A tyrosine stands on one helix of this target, a DUF1841 family protein from Bacteroidota, and the starting antibody Fv gathers its CDR-H3 loop around that ring. The rest of the site spans hydrophobic patches on two helices and several loop glutamates.

Target sequence: MNAKEVLKQQFMAIVNNQLREGEPPETALALQRLVGEGYAEADARAMIAQCVAVEIYQVMQNEEPFNLARYLRNLSNLPQTPEES

Starting antibody: VH: QVQLVQSGAEVKKPGASVKVSCKASGYNIDSYETNWVRQATGQGLEWMGGMFARFNVTGYAQKFQGRVTMTTNTAISTAYMELSSLRSEDTAVYYCVRGNLVKDGGNYGAVFDPWGQGTLVTVSS VL: QSVLTQPPSASGTPGQRVTISCSGSSSNIGGFIVSWYQQLPGTAPKLLIYSNDERPSGVPDRFSGSKSGTSASLAIGGLQSEDEADYYCAAGDDSSTDLLVFGGGTRLTVL

Structure prediction before any mutation:
């Protein structure tokens, strides 16, 4: 929630690029699933952006590459809070 | 070790543009967002925008939307901020800063560390 | 107008404890991490406090931060002449597209 709001332009831009390009396709699938479960589209996008934030944090703090497998796992588990491991 | 070094002071006329450079050392500029903050003489700090080079994304403060462009040349570890259609009220020191994420519990927030030394841009006729 | 309100000035004598307030709202301090920046005369700001109350390496433990509700506070114990500077709080803000909003700054004078 708060991480979404602090970095909202940049993280939302990443999410929007993924949706526009269809890559990875799991981002659009997660959005569709969450909206189908009754979440507002804005809230669903914010939850996806939190999964992006986890990966950006790891890149910045630990100089680790963006971990696609962890990102996809976190998307599938939404609305559960993204895991960092 | 971690350091941002900016280009020198500029004097410009109203209507001109200025491009300030910011060279990063001691870290991979591609892994962090580079942000720009300005400070008019005797005034406070004002966030202008940032660029995350790895993802080729930018975010600009609404006040500067349409007048500011932020870019990064990762091959030379240098970020740039260009401000166009300069006015006298754009006279300020312009800082580049490394954006970092910090945590408090499960929440992330942005902090700026380190800061460049600043670049004075004077806009006068 | 600054979104975050700080007193424009503060003062103390060496050895005293001073506090600098930062007042916001539920849209910023109430929901976001607060950071503090110190700007010594003629220099760039530097990160002083992050994550509301954490100190970066190299910042003395006489600097402390706290947050309660929609307000934050910076405390400086054992005041020294070198603490004479401008101090800025910063936080995110739900009502803004800006990454961070800053307080208006507090000029601390050590008498």
């Amino acid at each position: 929630m708060n991480a979404k709001e602090v970095l909202k332009q940049q993280f939302m831009a990443i999410v929007n690029n993924q949706l526009r390009e269809g890559e990875p396709p799991e981002t659009a699938l997660a959005l569709q699933r969450l909206v189908g479960e009754g979440y507002a589209e804005a809230d669903a996008r914010a939850m996806i952006a939190q999964c992006v934030a986890v990966e950006i944090y790891q890149v910045m703090q630990n100089e680790e590459p963006f971990n696609l497998a962890r990102y996809l796992r976190n998307l599938s588990n939404l609305p559960q809070t993204p895991e960092e491991s | 070790q971690v350091q941002l070094v900016q280009s020198g002071a500029e004097v410009k006329k109203p209507g001109a543009s200025v491009k300030v450079s910011c060279k990063a050392s001691g870290y991979n500029i591609d892994s962090y967002e580079t942000n720009w903050v300005r400070q008019a003489t005797g005034q406070g700090l004002e966030w202008m925008g940032g660029m995350f080079a790895r993802f080729n994304v930018t975010g600009y403060a609404q006040k500067f939307q349409g007048r500011v462009t932020m870019t990064t040349n990762t091959a030379i570890s240098t970020a740039y901020m260009e401000l166009s259609s300069l006015r006298s009220e754009d006279t300020a020191v312009y800082y580049c800063v490394r954006g970092n994420l910090v945590k408090d519990g499960g929440n992330y927030g942005a902090v700026f560390d380190p800061w460049g030394q600043g670049t004075l841009v004077t806009v006068s006729s | 107008q600054s979104v975050l309100t700080q007193p424009p000035s503060a003062s103390g004598t060496p050895g005293q404890r001073v506090t600098i307030s930062c007042s916001g709202s539920s849209s910023n301090i109430g929901g976001f991490i607060v950071s503090w920046y110190q700007q010594l005369p003629g220099t760039a700001p530097k990160l002083l406090i992050y994550s509301n109350d954490e100190r970066p390496s190299g910042v003395p433990d006489r600097f402390s931060g706290s947050k309660s509700g929609t307000s934050a506070s910076l405390a400086i114990g054992g005041l020294q002449s070198e603490d004479e500077a401008d101090y800025y709080c910063a936080a995110g803000d739900d009502s803004s597209t800006d990454l961070l909003v800053f307080g208006g700054g507090t000029r601390l004078t050590v008498l």

Numbering is sequential along each chain, without an antibody scheme, and the target's tyrosine is Y57. Every structure and outcome here is a computed prediction, untested by experiment. Each step modifies the parent sequence, meaning the best design so far.

## Step 1: Heavy-chain S31Y

In CDR-H1, S31 only grazes target V59 and M60. S31Y likely favors complex formation, and it joins the parent sequence. The tyrosine lies against target V59, E63 and E64, and neighboring heavy-chain Y32 gains a hydrogen bond to E63. The ring probably helps by covering surface that serine cannot reach.

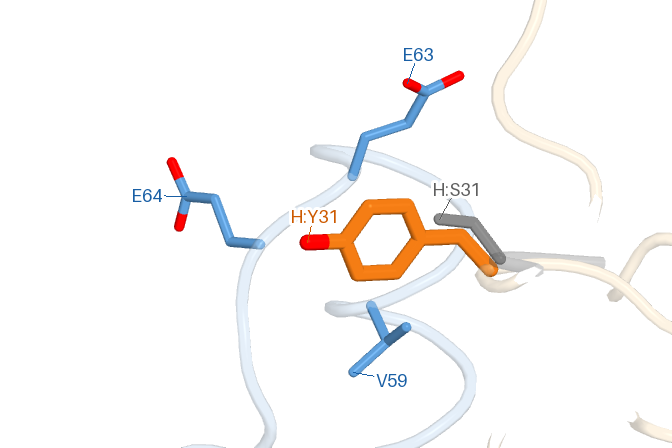
Heavy-chain S31Y, with the old side chain in gray, the new one in orange, and target V59, E63 and E64 in blue. Dashes in these pictures mark polar contacts in a single prediction; the text follows the consensus of the predictions, so the two can differ.

## Step 2: Heavy-chain N28F/E33D/Y108D

N28 lightly contacts target E63, and E33 brushes target Q10 and M60. Y108, in CDR-H3, rests on target A53 and Y57 and hydrogen-bonds to E84. The substitutions are predicted to leave the antibody a far weaker binder and are dropped. No reliable pose emerges. Replacing a ring with an acid near E84 is a plausible cause, but the effects cannot be separated.

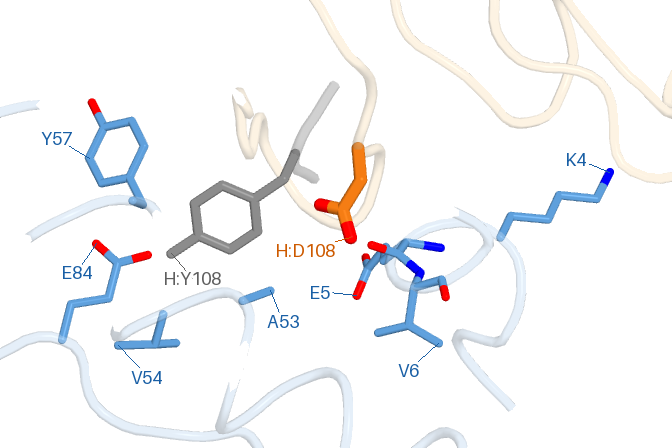
Heavy-chain Y108D overlaid on the parent pose, near target A53, Y57 and E84.

## Step 3: Heavy-chain K103N

K103, in CDR-H3, lies along target Y57 and forms a salt bridge with E84. Under K103N, predicted affinity falls sharply, so lysine stays. The variant cannot be placed with confidence. Asparagine is short and neutral, so it probably gives up both the charge pairing and the packing.

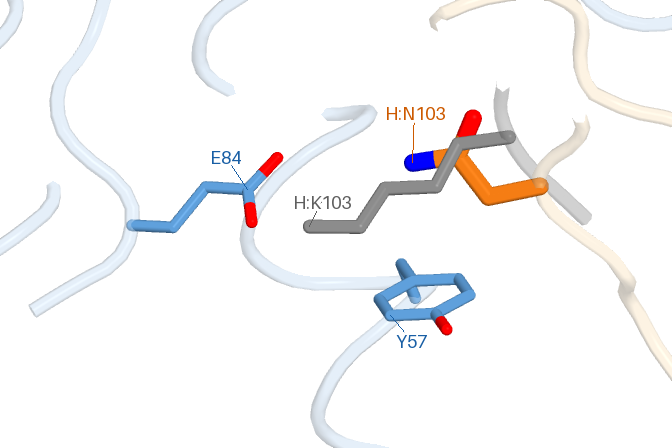
Heavy-chain K103N beside target Y57 and E84.

## Step 4: Heavy-chain Y108H

This time Y108, the partner of target A53, Y57 and E84, changes alone. The modelled consequence is greatly weakened binding, and the substitution is discarded. The binding geometry becomes uncertain. An aromatic ring seems insufficient in itself: histidine is smaller and more polar, and may cover this patch poorly.

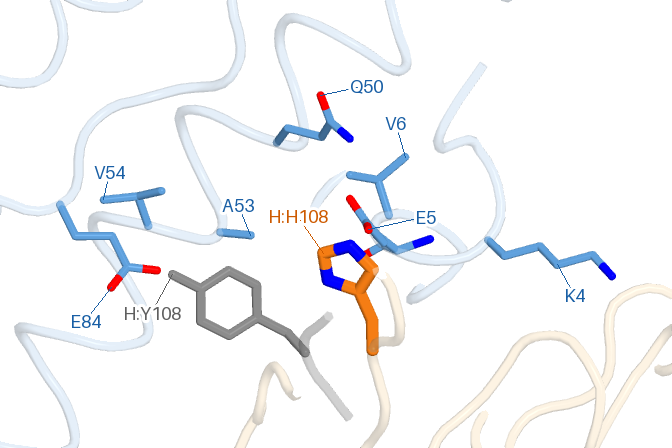
Heavy-chain Y108H overlaid on the parent pose, near target A53, V54 and E84.

## Step 5: Heavy-chain Y27L/Y31L/Y108A

Y27 skims target E63, Y31 covers target V59, E63 and E64, and Y108 meets target A53, Y57 and E84. Replacing these tyrosines likely disfavors complex formation strongly, so the parent sequence stands. No dependable complex is predicted. Step 4 makes Y108A a suspect, though either leucine may contribute.

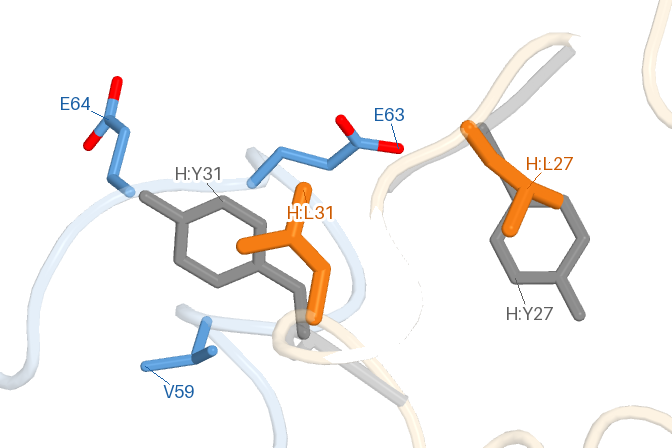
Heavy-chain Y27L/Y31L overlaid on the parent pose, with target V59, E63 and E64.

## Step 6: Heavy-chain L101D

L101, in CDR-H3, nestles among target F11, I56, Y57 and M60, and its backbone hydrogen-bonds to Q61. L101D is expected to leave a much weaker binder and is set aside. The antibody finds no convincing position, probably because burying a carboxylate among hydrophobic side chains strips away its water with little in return.

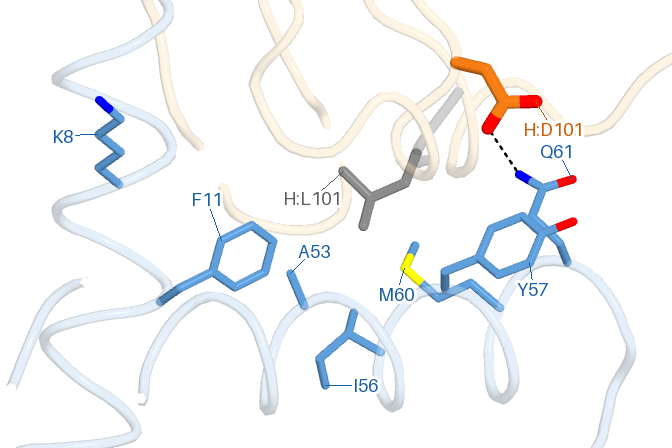
Heavy-chain L101D among target F11, I56, Y57 and M60.

## Step 7: Heavy-chain Y32H

Y32, in CDR-H1, leans on target M60 and E63, hydrogen-bonding to E63 and to the backbone of M60. Under Y32H, predicted affinity moves upward, and histidine is carried forward.

It keeps the M60 packing and the E63 hydrogen bond but loses the bond to M60. Elsewhere, the backbone of heavy-chain N28 bonds to E63 and heavy-chain F55 reaches target V59, while heavy-chain L101 loses its bond to Q61. The smaller ring may let the surrounding loops settle more comfortably.

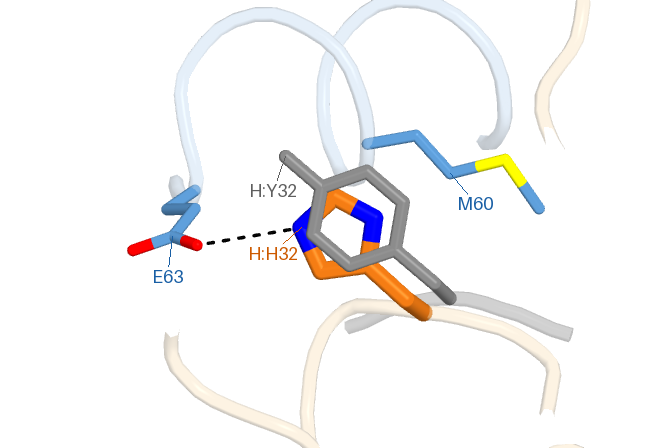
Heavy-chain Y32H next to target M60 and E63.

## Step 8: Heavy-chain F55Y

F55, in CDR-H2, sits against target I14, I56, V59 and F66. The predicted consequence of F55Y is strengthened binding, and it enters the parent sequence. Tyrosine preserves those contacts, its backbone gains a hydrogen bond to target N17, and heavy-chain Y31 now reaches target P65. The added hydroxyl has no evident partner, so the benefit may come from a subtle change in seating.

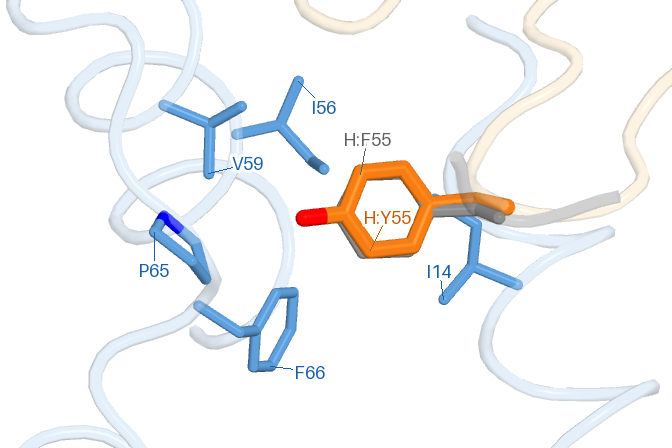
Heavy-chain F55Y with target I14, I56, V59, P65 and F66.

## Step 9: Heavy-chain N56R

Next along CDR-H2, N56 bonds to target N17 through its backbone. N56R likely leaves complex formation about unchanged and is not adopted. Arginine retains that bond and adds a salt bridge to target E21. The cost of desolvating and ordering a long side chain may cancel the attraction.

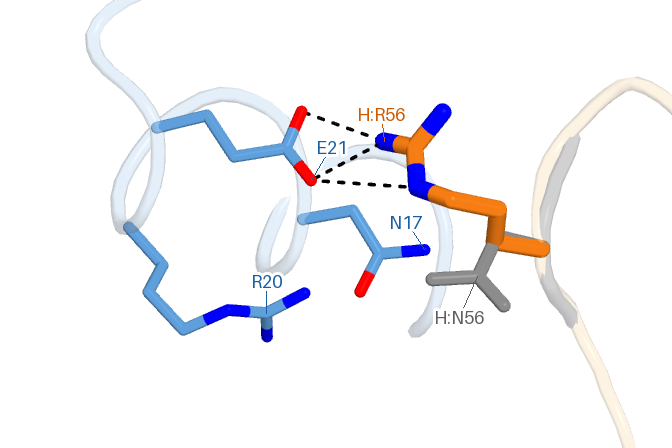
Heavy-chain N56R near target N17, R20 and E21.

## Step 10: Heavy-chain Y31R

Y31 now spans target V59, E63, E64 and P65. Y31R leaves a far weaker binder in the prediction, so tyrosine remains. Arginine still touches V59 and E63 and bonds to the backbone of E63, but it loses E64 and P65 and forms no salt bridge. Heavy-chain N28 and H32 also lose their bonds to E63. Although acidic, this loop appears to prefer a broad ring here to a positive charge.

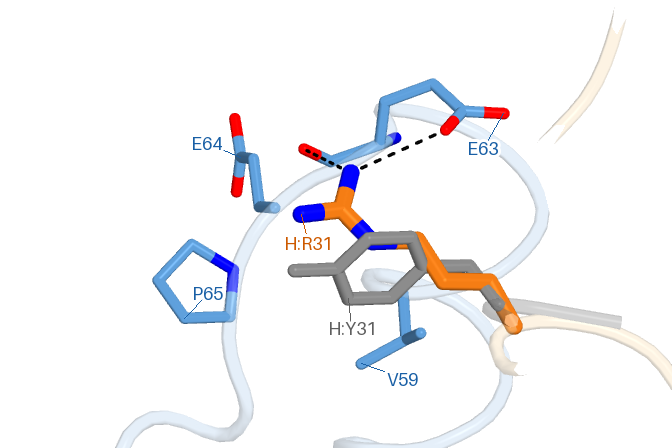
Heavy-chain Y31R beside target V59, E63, E64 and P65.

## Step 11: Heavy-chain L101K

L101 is still surrounded by target F11, I56, Y57 and M60. Under L101K, computed affinity drops steeply, and leucine is retained. As with aspartate, no trustworthy pose results. That both charges fare badly suggests this patch needs a nonpolar side chain.

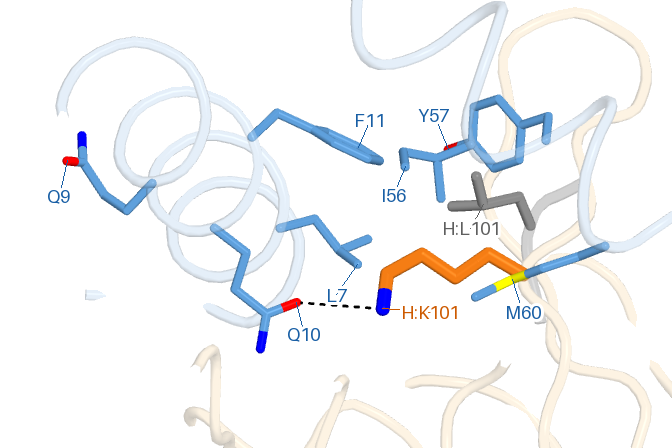
Heavy-chain L101K among target L7, F11, I56, Y57 and M60.

## Step 12: Heavy-chain T58P with light-chain D94S/S95I

Heavy-chain T58 just reaches target Q10. In CDR-L3, light-chain D94 forms a salt bridge with target K4, while S95 has no lasting contact. The expected consequence is weakened binding, and the parent sequence is unchanged.

The proline still only grazes Q10, and neither new light-chain residue holds the target. The antibody shifts, and heavy-chain Y55 and N56 lose their backbone bonds to target N17. These losses and the missing salt bridge could explain the result, but no single substitution can be blamed.

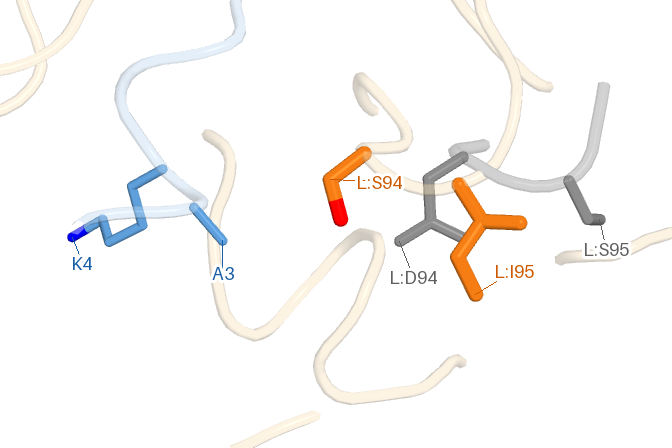
Light-chain D94S/S95I near target A3 and K4.

## Step 13: Heavy-chain G99D

G99, in CDR-H3, makes only glancing contact with target M60. G99D likely disfavors complex formation and is left behind. Aspartate gains a salt bridge to target K8, but heavy-chain Y31 slips off target P65, heavy-chain Y55 leaves target V59, and light-chain I33 loses a backbone bond to target E5. Making room for the side chain may cost more than the charge pair returns.

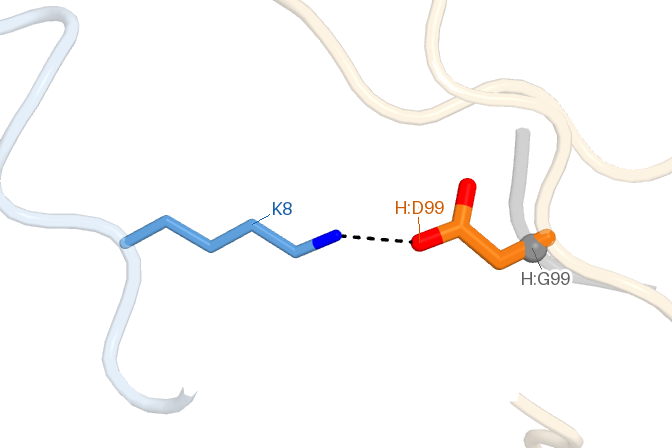
Heavy-chain G99D with target K8.

## Step 14: Heavy-chain T58P/D104Y with light-chain T97G

Heavy-chain T58 brushes target Q10, heavy-chain D104 has no stable target partner, and light-chain T97 grazes target K8. Together the substitutions are predicted to make a stronger binder, and all three are kept.

The pose shifts, and light-chain G97 makes a backbone-to-backbone hydrogen bond with target V6. Heavy-chain W47 and F52 gain packing against target V6 and L7 respectively, and heavy-chain E33 bonds to Q10, although heavy-chain Y55 lets go of N17 and V59. The new proline and tyrosine add no contacts. Glycine may allow CDR-L3 a closer approach, but this step does not isolate its effect.

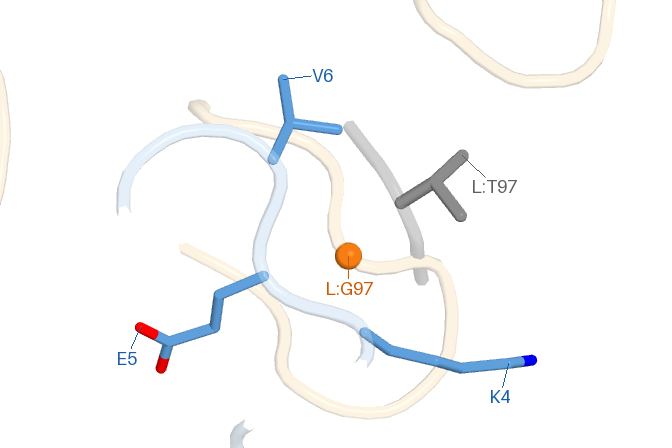
Light-chain T97G near target K4, E5 and V6, with the earlier antibody overlaid on the new pose.

## Step 15: Light-chain G97F

G97 holds target V6 through its backbone. Under G97F, modelled affinity moves far downward, so glycine stays. Phenylalanine merely skims target Q9, the V6 bond disappears, and heavy-chain W47 and F52 lose their newly gained packing. A bulky ring probably blocks the close approach that glycine permits.

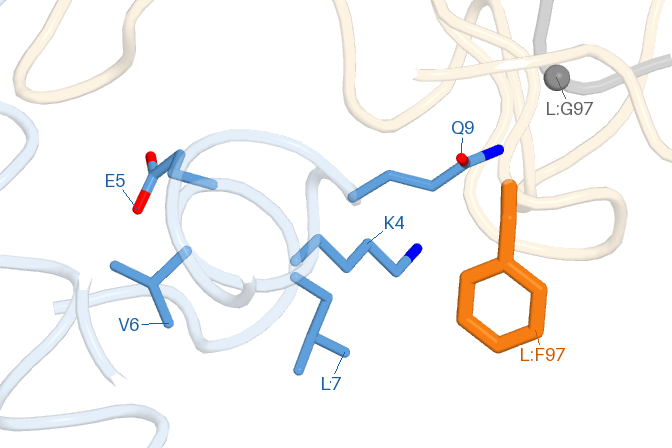
Light-chain G97F beside target V6, L7 and Q9.

## Step 16: Heavy-chain E33R

E33, in CDR-H1, hydrogen-bonds to target Q10. The computed consequence of E33R is severely weakened binding, and it is rejected. No clear binding arrangement emerges. Arginine cannot accept a hydrogen bond as glutamate does, and its length may crowd the interface.

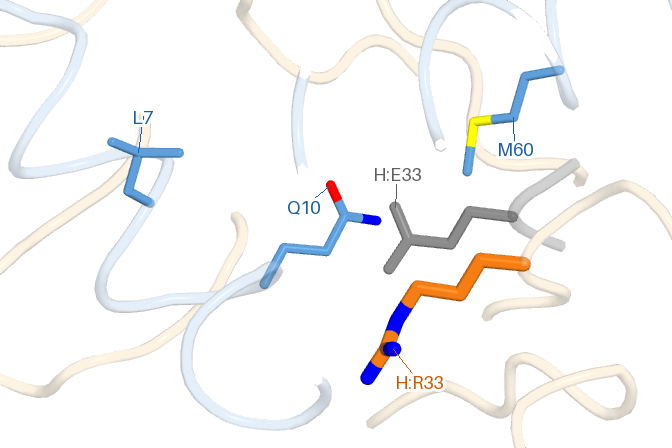
Heavy-chain E33R with target L7, Q10 and M60.

## Step 17: Heavy-chain Y31F/Y55R with light-chain S95P

Heavy-chain Y31 covers target V59 and E63 through P65, heavy-chain Y55 rests on target I14 and I56, and the backbone of light-chain S95 bonds to target K4. The combination likely disfavors complex formation by a wide margin and is not kept.

In a shifted pose, phenylalanine loses P65, arginine loses I56, and proline loses K4. Heavy-chain W47 and F52 also come away from target V6 and L7. A charge on the isoleucine patch is a plausible culprit, though any of the substitutions could contribute.

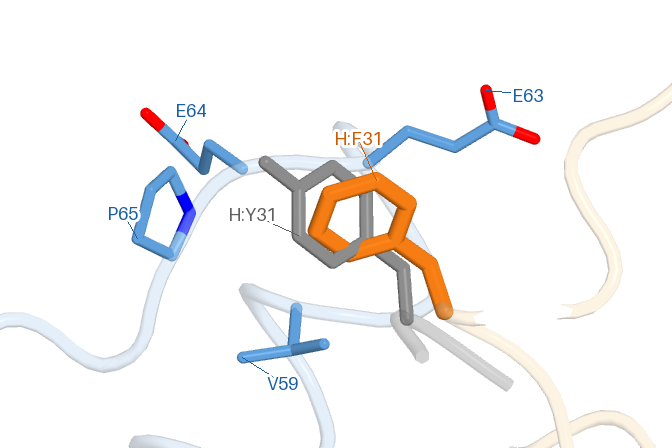
Heavy-chain Y31F alongside target V59, E63, E64 and P65.

## What this target wants

The best design comes from step 14 and carries heavy-chain S31Y/Y32H/F55Y/T58P/D104Y and light-chain T97G. It is predicted to bind far better than the starting antibody, with a confidently modelled interface.

Final antibody: VH: QVQLVQSGAEVKKPGASVKVSCKASGYNIDYHETNWVRQATGQGLEWMGGMFARYNVPGYAQKFQGRVTMTTNTAISTAYMELSSLRSEDTAVYYCVRGNLVKYGGNYGAVFDPWGQGTLVTVSS VL: QSVLTQPPSASGTPGQRVTISCSGSSSNIGGFIVSWYQQLPGTAPKLLIYSNDERPSGVPDRFSGSKSGTSASLAIGGLQSEDEADYYCAAGDDSSGDLLVFGGGTRLTVL

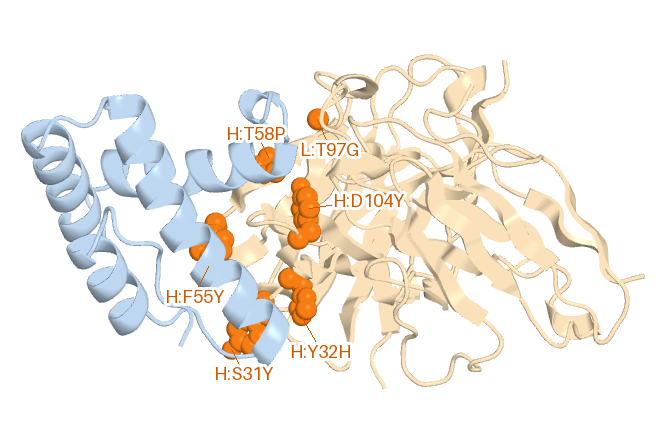
The final complex, with the target in pale blue, the antibody in pale orange, and side chains that differ from the start as orange spheres.

Around target Y57, the predictions favor a nonpolar leucine at heavy-chain 101, a tyrosine at 108, and a lysine at 103 that also pairs with target E84. Along target V59 to P65, they favor a broad tyrosine at heavy-chain 31 beside a smaller, hydrogen-bonding histidine at 32. Aromatic rings at heavy-chain 52 and 55 cover target L7, I14, I56 and M60, while glutamate at heavy-chain 33 bonds to target Q10. Near target V6, glycine suits light-chain 97.

The predictions argue against either charge at heavy-chain 101, asparagine at 103, smaller residues at 108, arginine at 31 or 33, aspartate at 99, and bulk at light-chain 97. Added salt bridges bring no predicted gain in these steps, so preserving close packing looks like the better priority.